# Nanobody substitutions against the pyocin activator protein PrtN

The target is the pyocin activator protein PrtN from Pseudoalteromonas.

Target sequence: MTANSDGSKDMYMLAEDFETQLLRLYGSPVLSGENLSTALGYSSLDAFRQAIHRKTVPVPLYTMENRRGRYAYVKDVADFLATMSHKQP

Starting nanobody, numbered sequentially along the chain: QVQLQESGGGLVQAGGSLRLSCAASGTVSNIAIMGWYRQAPGKEREFVAAITAIGLTLYADSVKGRFTISRDNAKNTVYLQMNSLKPEDTAVYYCAVVVILGTGPPYEPYWGQGTQVTVSS

Predicted structure:
Amino acid sequence: MTANSDGSKDMYMLAEDFETQLLRLYGSPVLSGENLSTALGYSSLDAFRQAIHRKTVPVPLYTMENRRGRYAYVKDVADFLATMSHKQP
Amino acid sequence: QVQLQESGGGLVQAGGSLRLSCAASGTVSNIAIMGWYRQAPGKEREFVAAITAIGLTLYADSVKGRFTISRDNAKNTVYLQMNSLKPEDTAVYYCAVVVILGTGPPYEPYWGQGTQVTVSS
């Protein structure tokens, strides 16, 4: 099963680099709130909150017991950012 | 829905510089990442550089130290400053963006039509 090897290699290299940079920048394996909103590219926190309500945020979101808000893993954010051009016409 | 307009390509002597620009217009709201790819004749399209909304960058090894990517979020525009150009940099350069959508699929990639860069020896 090697049909996707060329594209898969490029995606792994991009995602790993982004994950490393995000970990260095935020110092945490999870993002939430404004940090998550801006890392994904939302123009405002309100736009991000609307996307949460409409379930259109492009990464998995989690809640934690006894804590408010939504969290995403840095790895998932990095994987999303790395998908920018993996499919072409 | 989204249109990308590249500019700044052309003919330059080896060792020279060019600055590419790409502006996104249309139904543009939230651009997660912008970047550049290139394709030389008879070769596959290859990654050049990318920049996220918060300014994180990634470069292909072949251009590190010579090319610099930047973006202006207010203008939805990405730039590629290309210095110390070599004949092997000759290619069509394509702008690419990933937009986060509010309806339908969660995100969508868009590509420009490309701009020719030719580096003569």
């Amino acid at each position: 099963m090697t049909a996707n090897s060329d594209g898969s290699k490029d995606m792994y290299m991009l995602a790993e680099d982004f994950e490393t940079q995000l970990l260095r920048l935020y110092g945490s394996p999870v993002l939430s709130g404004e940090n998550l909103s801006t890392a994904l590219g939302y123009s405002s926190l309100d736009a991000f909150r609307q996307a949460i309500h409409r379930k259109t945020v492009p990464v998995p979101l989690y809640t934690m017991e006894n804590r408010r808000g939504r969290y995403a893993y840095v790895k998932d954010v990095a994987d999303f950012l790395a998908t920018m051009s993996h499919k072409q016409p | 829905q989204v249109q990308l307009q590249e500019s700044g390509g052309g003919l330059v002597q080896a060792g020279g510089s060019l600055r590419l620009s790409c502006a996104a217009s249309g139904t543009v709201s939230n651009i997660a990442i912008m970047g550049w790819y290139r394709q030389a004749p008879g070769k596959e399209r290859e990654f050049v550089a990318a920049i996220t909304a918060i300014g994180l960058t990634l470069y292909a090894d072949s251009v590190k130290g010579r090319f610099t990517i930047s973006r202006d979020n207010a203008k939805n525009t990405v730039y590629l400053q290309m210095n110390s150009l070599k004949p092997e940099d000759t290619a069509v350069y394509y702008c690419a963006v990933v937009v986060i959508l509010g309806t339908g699929p969660p995100y969508e990639p868009y590509w420009g039509q490309g701009t020719q860069v030719t580096v003569s020896s």

All structures and binding outcomes here are computational predictions, and none has been measured.

## CDR1 and its neighbours

Trial 1 combines N30S in CDR1 with T52L in CDR2, and is predicted to impair binding severely. In the starting design, Asn30 lies against the target's Tyr42 and hydrogen-bonds to Ser43, while binder Thr52 meets target Phe18 and Leu81. Serine may be too short for those bonds, or leucine too bulky for its space. The variant cannot be placed reliably on the target, so neither idea can be checked, and the starting design stays.

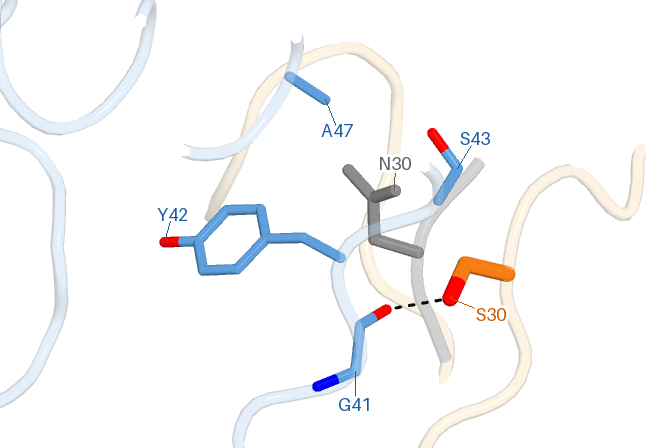
N30S near target Gly41, Tyr42 and Ser43, with the old side chain in gray, the new one in orange and target residues in blue. The close-ups each come from a single predicted structure, whose polar contacts are dashed; the discussion ignores those that don't recur across predictions.

Trial 2, N30L with L58K, is a far poorer predicted binder than the starting design. Leucine cannot make Asn30's side-chain hydrogen bonds. In CDR2, lysine puts a charge where Leu58 touches target Leu14, Asp17 and Phe18, a partly acidic and partly greasy patch. Either substitution could be responsible, and there is no trustworthy model of the complex to separate them.

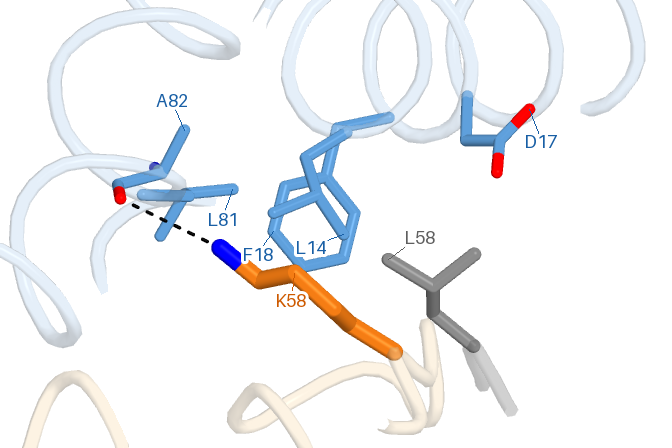
L58K beside target Leu14, Asp17 and Phe18.

Trial 3 pairs A32V with P109R, and computed binding hardly moves. Binder residue 32 trades the target's Phe80 for Leu40 and Gly41. The new Arg109 in CDR3 hydrogen-bonds to the backbone of target Met84 and rests against Lys87, where proline had no stable contact. Binder Ile33 meanwhile loses target Phe18 and Met84, so gains and losses may cancel. Neither substitution is kept.

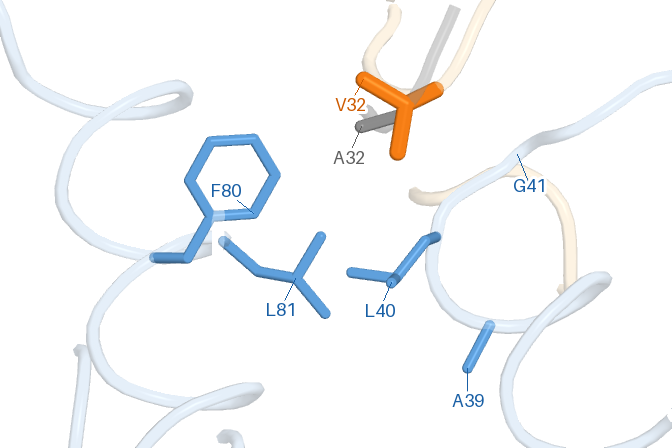
A32V among target Leu40, Gly41 and Phe80.

## CDR3 at the Leu40, Tyr42 and Phe80 pocket

With A96V and I100F in trial 4, computed binding goes down sharply. Binder Ile100 sits in a hydrophobic pocket formed by target Leu40, Tyr42, Pro58 and Phe80, whereas binder Ala96 only grazes Met84. A rigid phenyl ring may overfill the pocket, but the variant yields no dependable bound structure, and the valine could also be at fault.

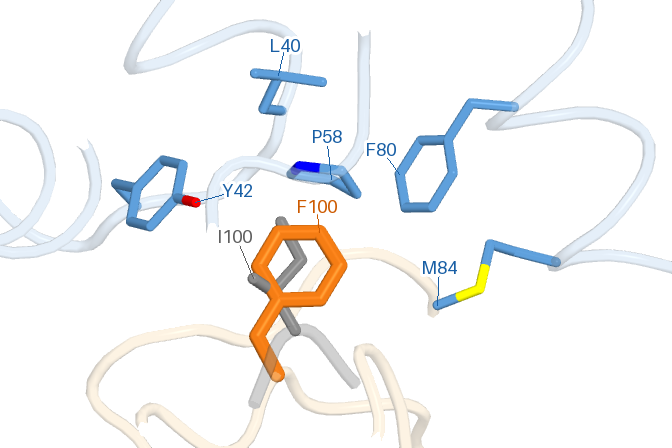
I100F with target Leu40, Tyr42, Pro58 and Phe80.

Trial 5 makes I100L alone and is predicted to improve binding. Leucine keeps all four of isoleucine's target partners and adds Gly41. The two side chains are the same size, but leucine branches one carbon farther from the backbone, which probably suits the shape of the pocket better. This becomes the best design so far.

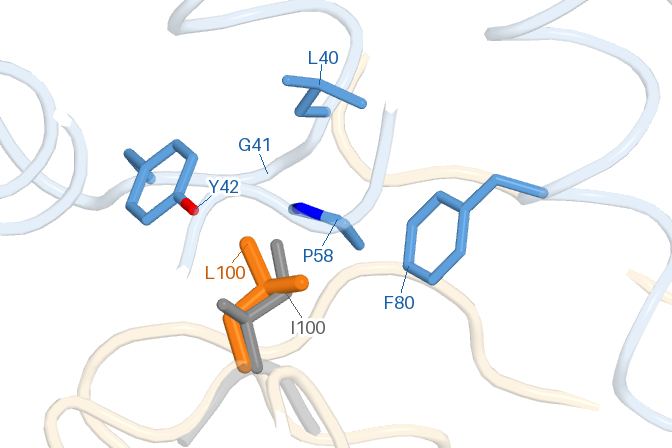
I100L surrounded by target Leu40, Gly41, Tyr42, Pro58 and Phe80.

Trial 6, L101V, performs about the same in silico as the best design so far. Both leucine and valine merely brush the target's Thr56, so shortening this side chain appears to give up very little. The binder keeps Leu101.

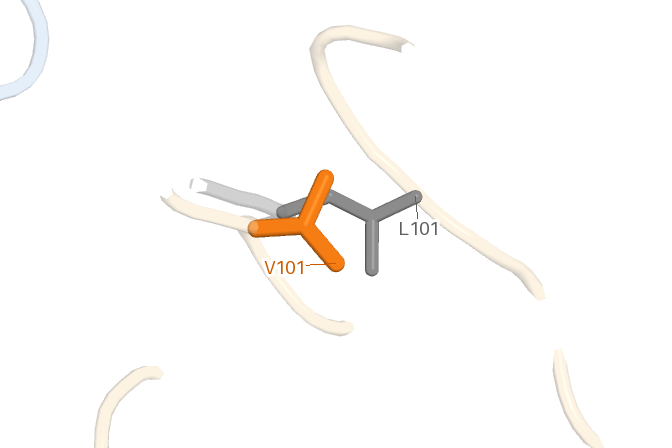
L101V, with no target residue near enough to be drawn.

## CDR2 and the tip of CDR3

Trial 7 brings together I54V and G102L, and is expected to enhance affinity. In CDR2, Val54 keeps the target's Thr38 and Ala39 and exchanges Tyr26 for Leu25. In CDR3, Gly102 only skimmed target Arg54 and Thr56, whereas leucine lies against Tyr42, Ala47, Gln50 and Ala51. Covering that largely nonpolar patch is a plausible source of the gain, though this trial cannot divide the credit. Both substitutions enter the best design so far.

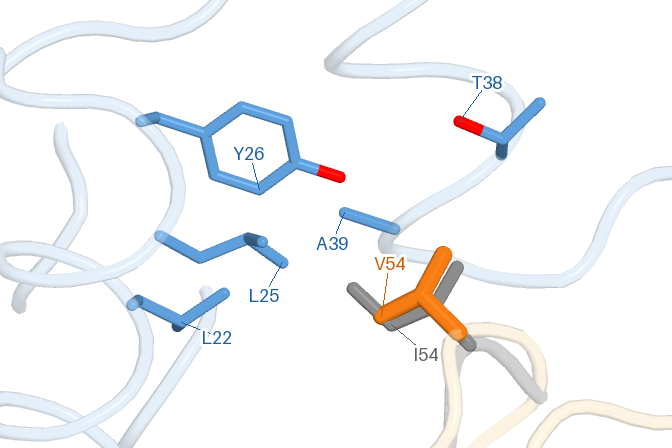
I54V near target Leu25, Tyr26, Thr38 and Ala39.

In trial 8, A96S and T103D leave predicted binding essentially unchanged. Binder residue 96 has no lasting target contact as either alanine or serine. Thr103 rests on the target's Arg54, so an aspartate there might be expected to form a salt bridge, but it makes only glancing contact with Arg54 and Thr56. A nearby opposite charge does not guarantee an ion pair. Neither substitution is carried forward.

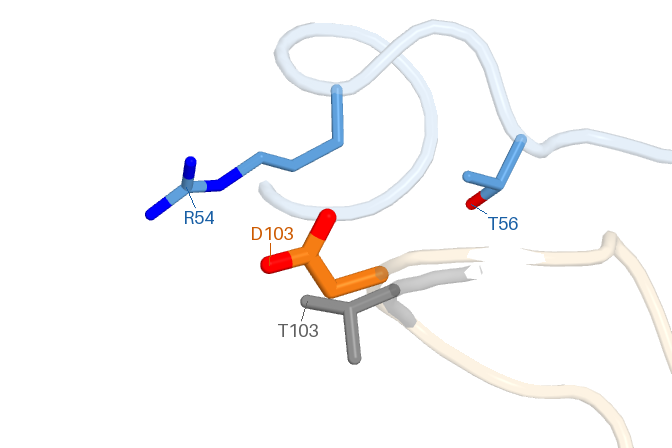
T103D next to target Arg54 and Thr56.

Trial 9, L100N with G104A, underperforms the best design so far in silico by a wide margin. Asn100 hydrogen-bonds to the backbone of target Leu40 and touches Tyr42 and Pro58, but gives up leucine's packing against Leu40, Gly41 and Phe80. Binder residue 104 stays at the fringe of target Thr56. The likelier cause is the polar amide in a greasy pocket, where one hydrogen bond may not repay the cost of shedding water.

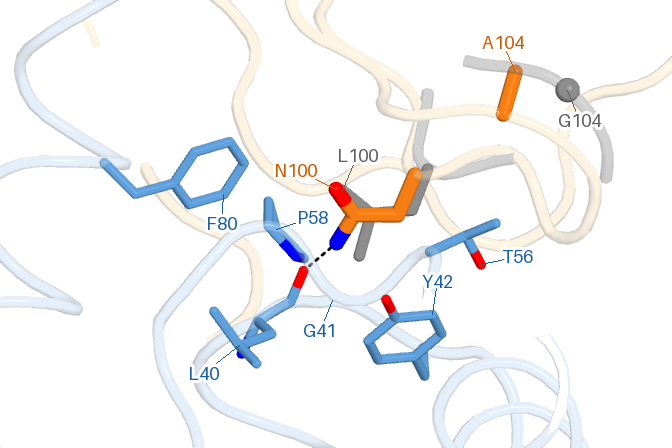
L100N and G104A with target Leu40, Tyr42, Thr56, Pro58 and Phe80.

I31T and L102H, the substitutions in trial 10, are expected to reduce affinity. Binder Thr31 gains a backbone-to-backbone hydrogen bond with target Gly41, which isoleucine hardly reached. His102, however, loses leucine's close fit against the target's Tyr42, Ala47, Gln50 and Ala51, leaving only light contacts. The flatter, more polar ring probably suits this patch less well, although the two effects are not separated.

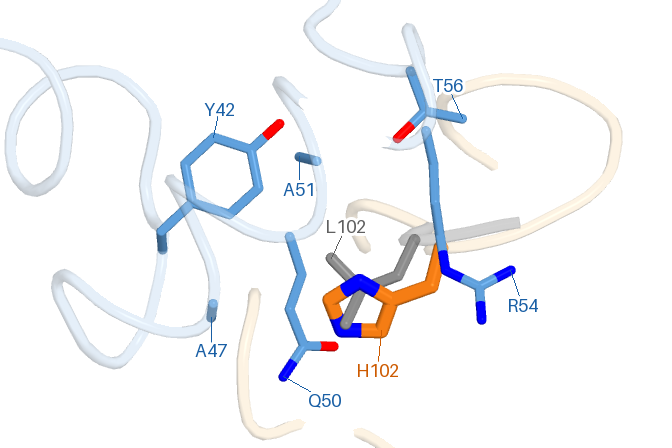
L102H near target Tyr42, Ala47, Gln50, Ala51 and Arg54.

## CDR3 along Thr56, Pro58 and Phe80

Trial 11 restores isoleucine with L100I, and computed binding drops steeply. At the pocket the difference looks small, with target Gly41 lost and Pro58 gained. Farther along the loop, binder Leu101 loses a backbone hydrogen bond to target Thr56, and binder Leu102 comes away from Gln50. Branching next to the backbone may therefore disturb how the whole loop sits. The direction agrees with trial 5, and Leu100 stays.

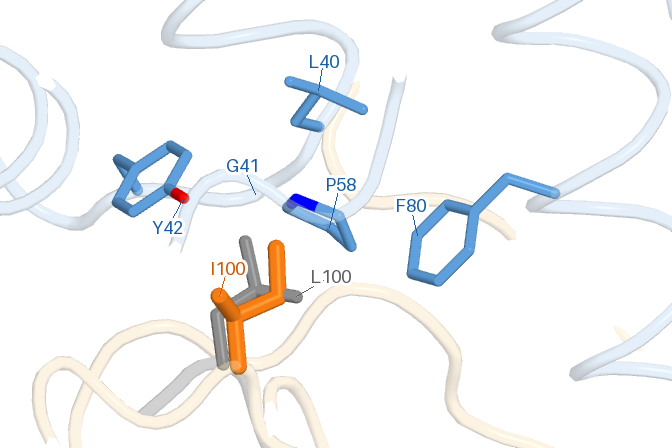
L100I with target Leu40, Gly41, Tyr42, Pro58 and Phe80.

Trial 12 combines P106A and Y107L, giving a poorer predicted binder. Binder Pro106 lies on the target's Pro58, while alanine just grazes Thr56. Leu107 keeps tyrosine's partners, target Phe80 and Met84, and picks up Pro58. Since the same surface remains covered, the cost may come from losing proline's stiffness or tyrosine's broad aromatic face. Both original residues are retained.

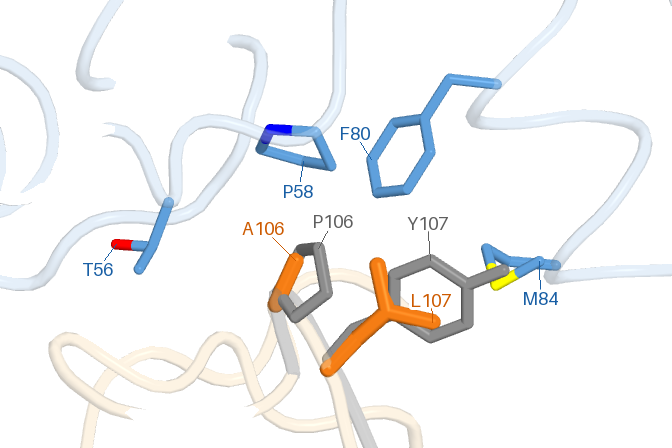
P106A and Y107L beside target Thr56, Pro58, Phe80 and Met84.

## CDR2 at the Leu14 to Phe18 helix

Trial 13, L58G, outperforms the best design so far in silico. Binder Leu58 was in close contact with target Leu14, Asp17 and Phe18, and glycine scarcely reaches Leu14 and Phe18. Elsewhere, binder Ile33 gains target Ser85 and binder Leu102 loses Ala51. These contacts do not explain the improvement. Removing the side chain may relieve crowding, or glycine may let the backbone settle differently. Gly58 is carried forward.

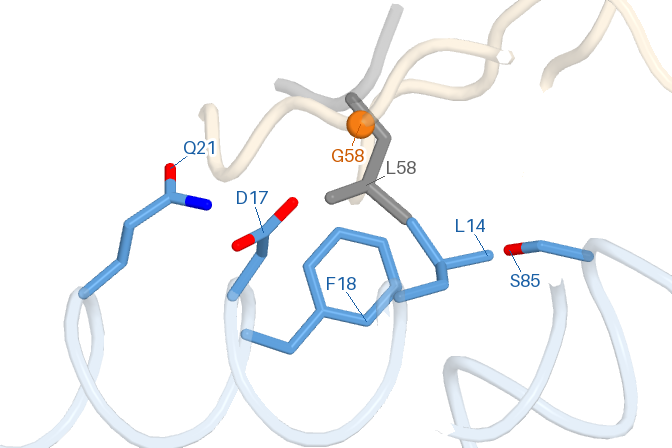
L58G facing target Leu14, Asp17 and Phe18.

## CDR3 and CDR1 around Tyr42

Trial 14 returns to glycine with L102G and is predicted to impair binding. Leu102 covers target Tyr42, Ala47 and Gln50, and its backbone hydrogen-bonds to Thr56. Glycine offers only a backbone bond to target Arg54, and the binder's Leu101 and Asn30 each lose a backbone bond as well. This single substitution supports a real contribution from Leu102 in trial 7, while the effect of Val54 alone remains unknown.

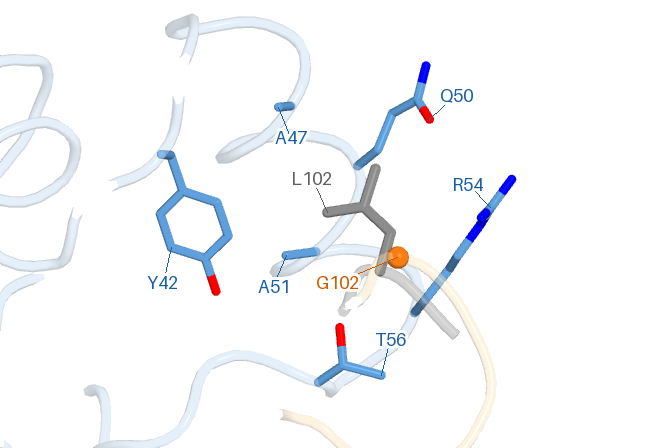
L102G near target Tyr42, Ala47, Gln50, Arg54 and Thr56.

In trial 15, A32Y is expected to reduce affinity greatly. Alanine only lightly touches the target, whereas tyrosine presses against Ala39, Leu40, Gly41, Phe80 and Leu81 and hydrogen-bonds to the Ala39 backbone. Yet binder Asn30 loses its contact with target Tyr42 and two hydrogen bonds to Ser43. The large ring seems to wedge CDR1 out of position, a problem not apparent with the smaller valine in trial 3. Ala32 stays.

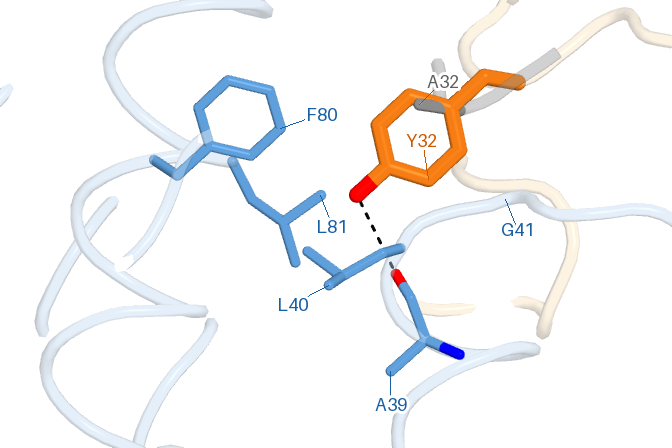
A32Y against target Ala39, Leu40, Gly41, Phe80 and Leu81.

Trial 16, L100M, is about as good a predicted binder as the best design so far. Methionine keeps target Tyr42 and Phe80, gains Pro58, and loses Leu40 and Gly41, so the Gly41 contact seen in trial 5 does not look essential. Like leucine, methionine is hydrophobic and unbranched next to the backbone, which may be what this position needs. With no clear gain, Leu100 is kept.

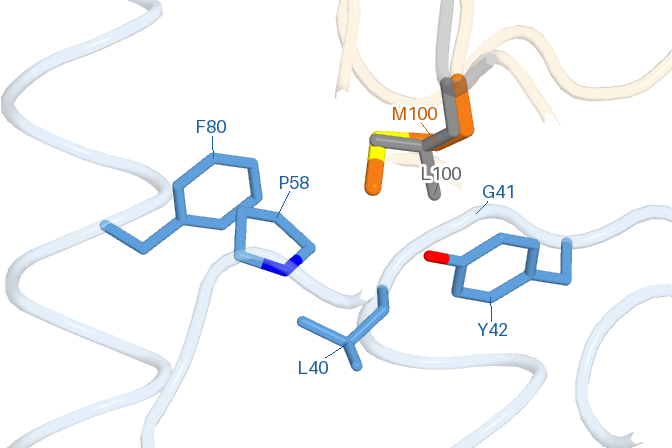
L100M among target Leu40, Gly41, Tyr42, Pro58 and Phe80.

Trial 17 tests G104A alone, and computed binding stays level. Either residue makes only marginal contact with the target's Thr56. The loop loses two backbone hydrogen bonds to Thr56, but binder Leu102 gains target Ala51 and binder Pro106 gains Thr56. Alanine is not adopted, though its neutrality here points to L100N as the main cause of the drop in trial 9.

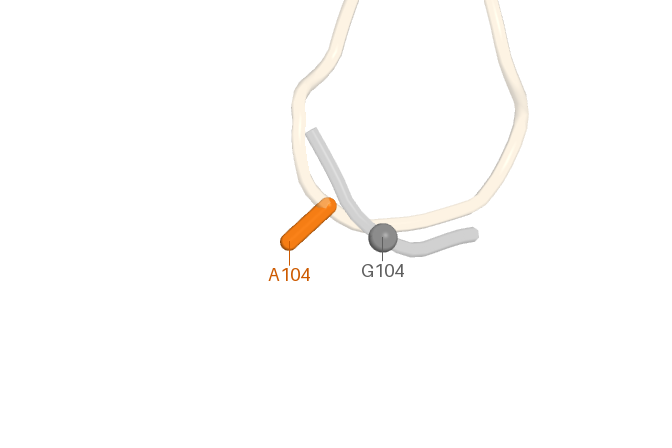
G104A, which has no target residue within drawing range.

## CDR1 and CDR2 at Phe18 and Leu81

Trial 18 pairs I33P with L56M and is predicted to impair binding heavily. The nanobody shifts on the target. Binder residue 33 leaves target Leu81 and Ser85 for Phe18, and residue 56 gives up target Phe18, Gln21 and Leu22 for a faint contact with Asp17. Binder Val54 also loses target Leu25 and Ala39. Proline may distort CDR1, or methionine may anchor CDR2 less firmly, and the pair cannot be disentangled.

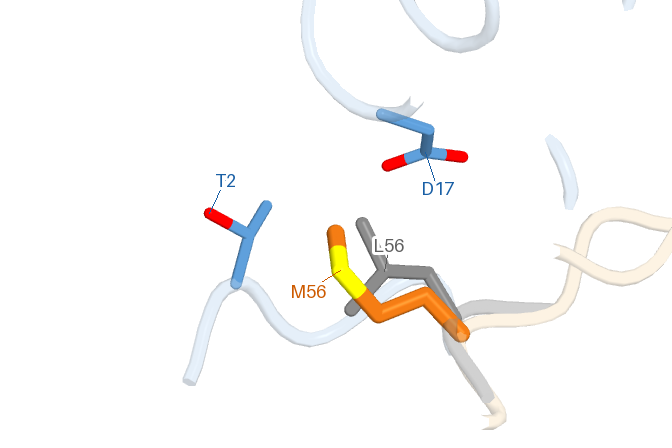
L56M with target Thr2 and Asp17, showing the old binder overlaid on the new pose.

## The resulting interface

The best design overall comes from trial 13 and carries I54V, L58G, I100L and G102L. It is a far better predicted binder than the starting nanobody, and its interface is modelled with confidence.

Final sequence: QVQLQESGGGLVQAGGSLRLSCAASGTVSNIAIMGWYRQAPGKEREFVAAITAVGLTGYADSVKGRFTISRDNAKNTVYLQMNSLKPEDTAVYYCAVVVLLLTGPPYEPYWGQGTQVTVSS

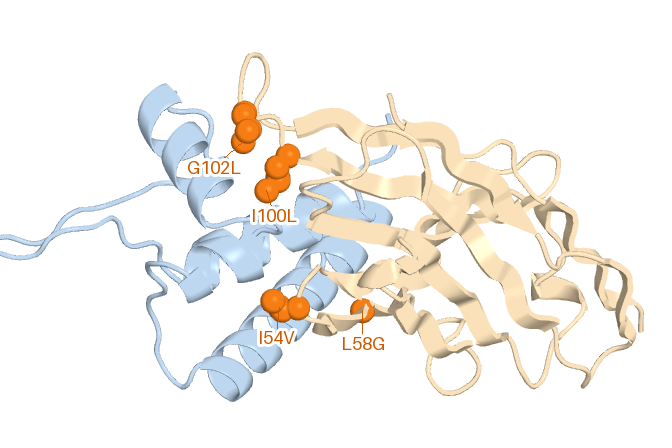
The final complex, with the target in pale blue, the binder in pale orange and side chains that differ from the start as orange spheres.

The predictions favor a binder anchored by well-fitted hydrophobic side chains in CDR3. Position 100 prefers leucine, or equally methionine, in the target's pocket around Tyr42 and Phe80. Position 102 prefers leucine across target Tyr42, Ala47 and Gln50. At binder position 58, glycine does better than leucine despite touching less.

On the less direct evidence of paired substitutions, the predictions also favor keeping Asn30 for hydrogen bonds to target Ser43, and Pro106 and Tyr107 against target Pro58, Phe80 and Met84. The same goes for Ile33, Thr52 and Leu56 on the target's hydrophobic surface of Phe18, Leu22 and Leu81. Binder positions 101, 103 and 104 tolerate the modest changes tried, with no predicted gain.

The models argue against isoleucine or a polar amide at 100, probably phenylalanine there too, and against glycine and probably histidine at 102. They also disfavor a large ring at 32, where extra contacts appear to come at the expense of Asn30's hold on the target.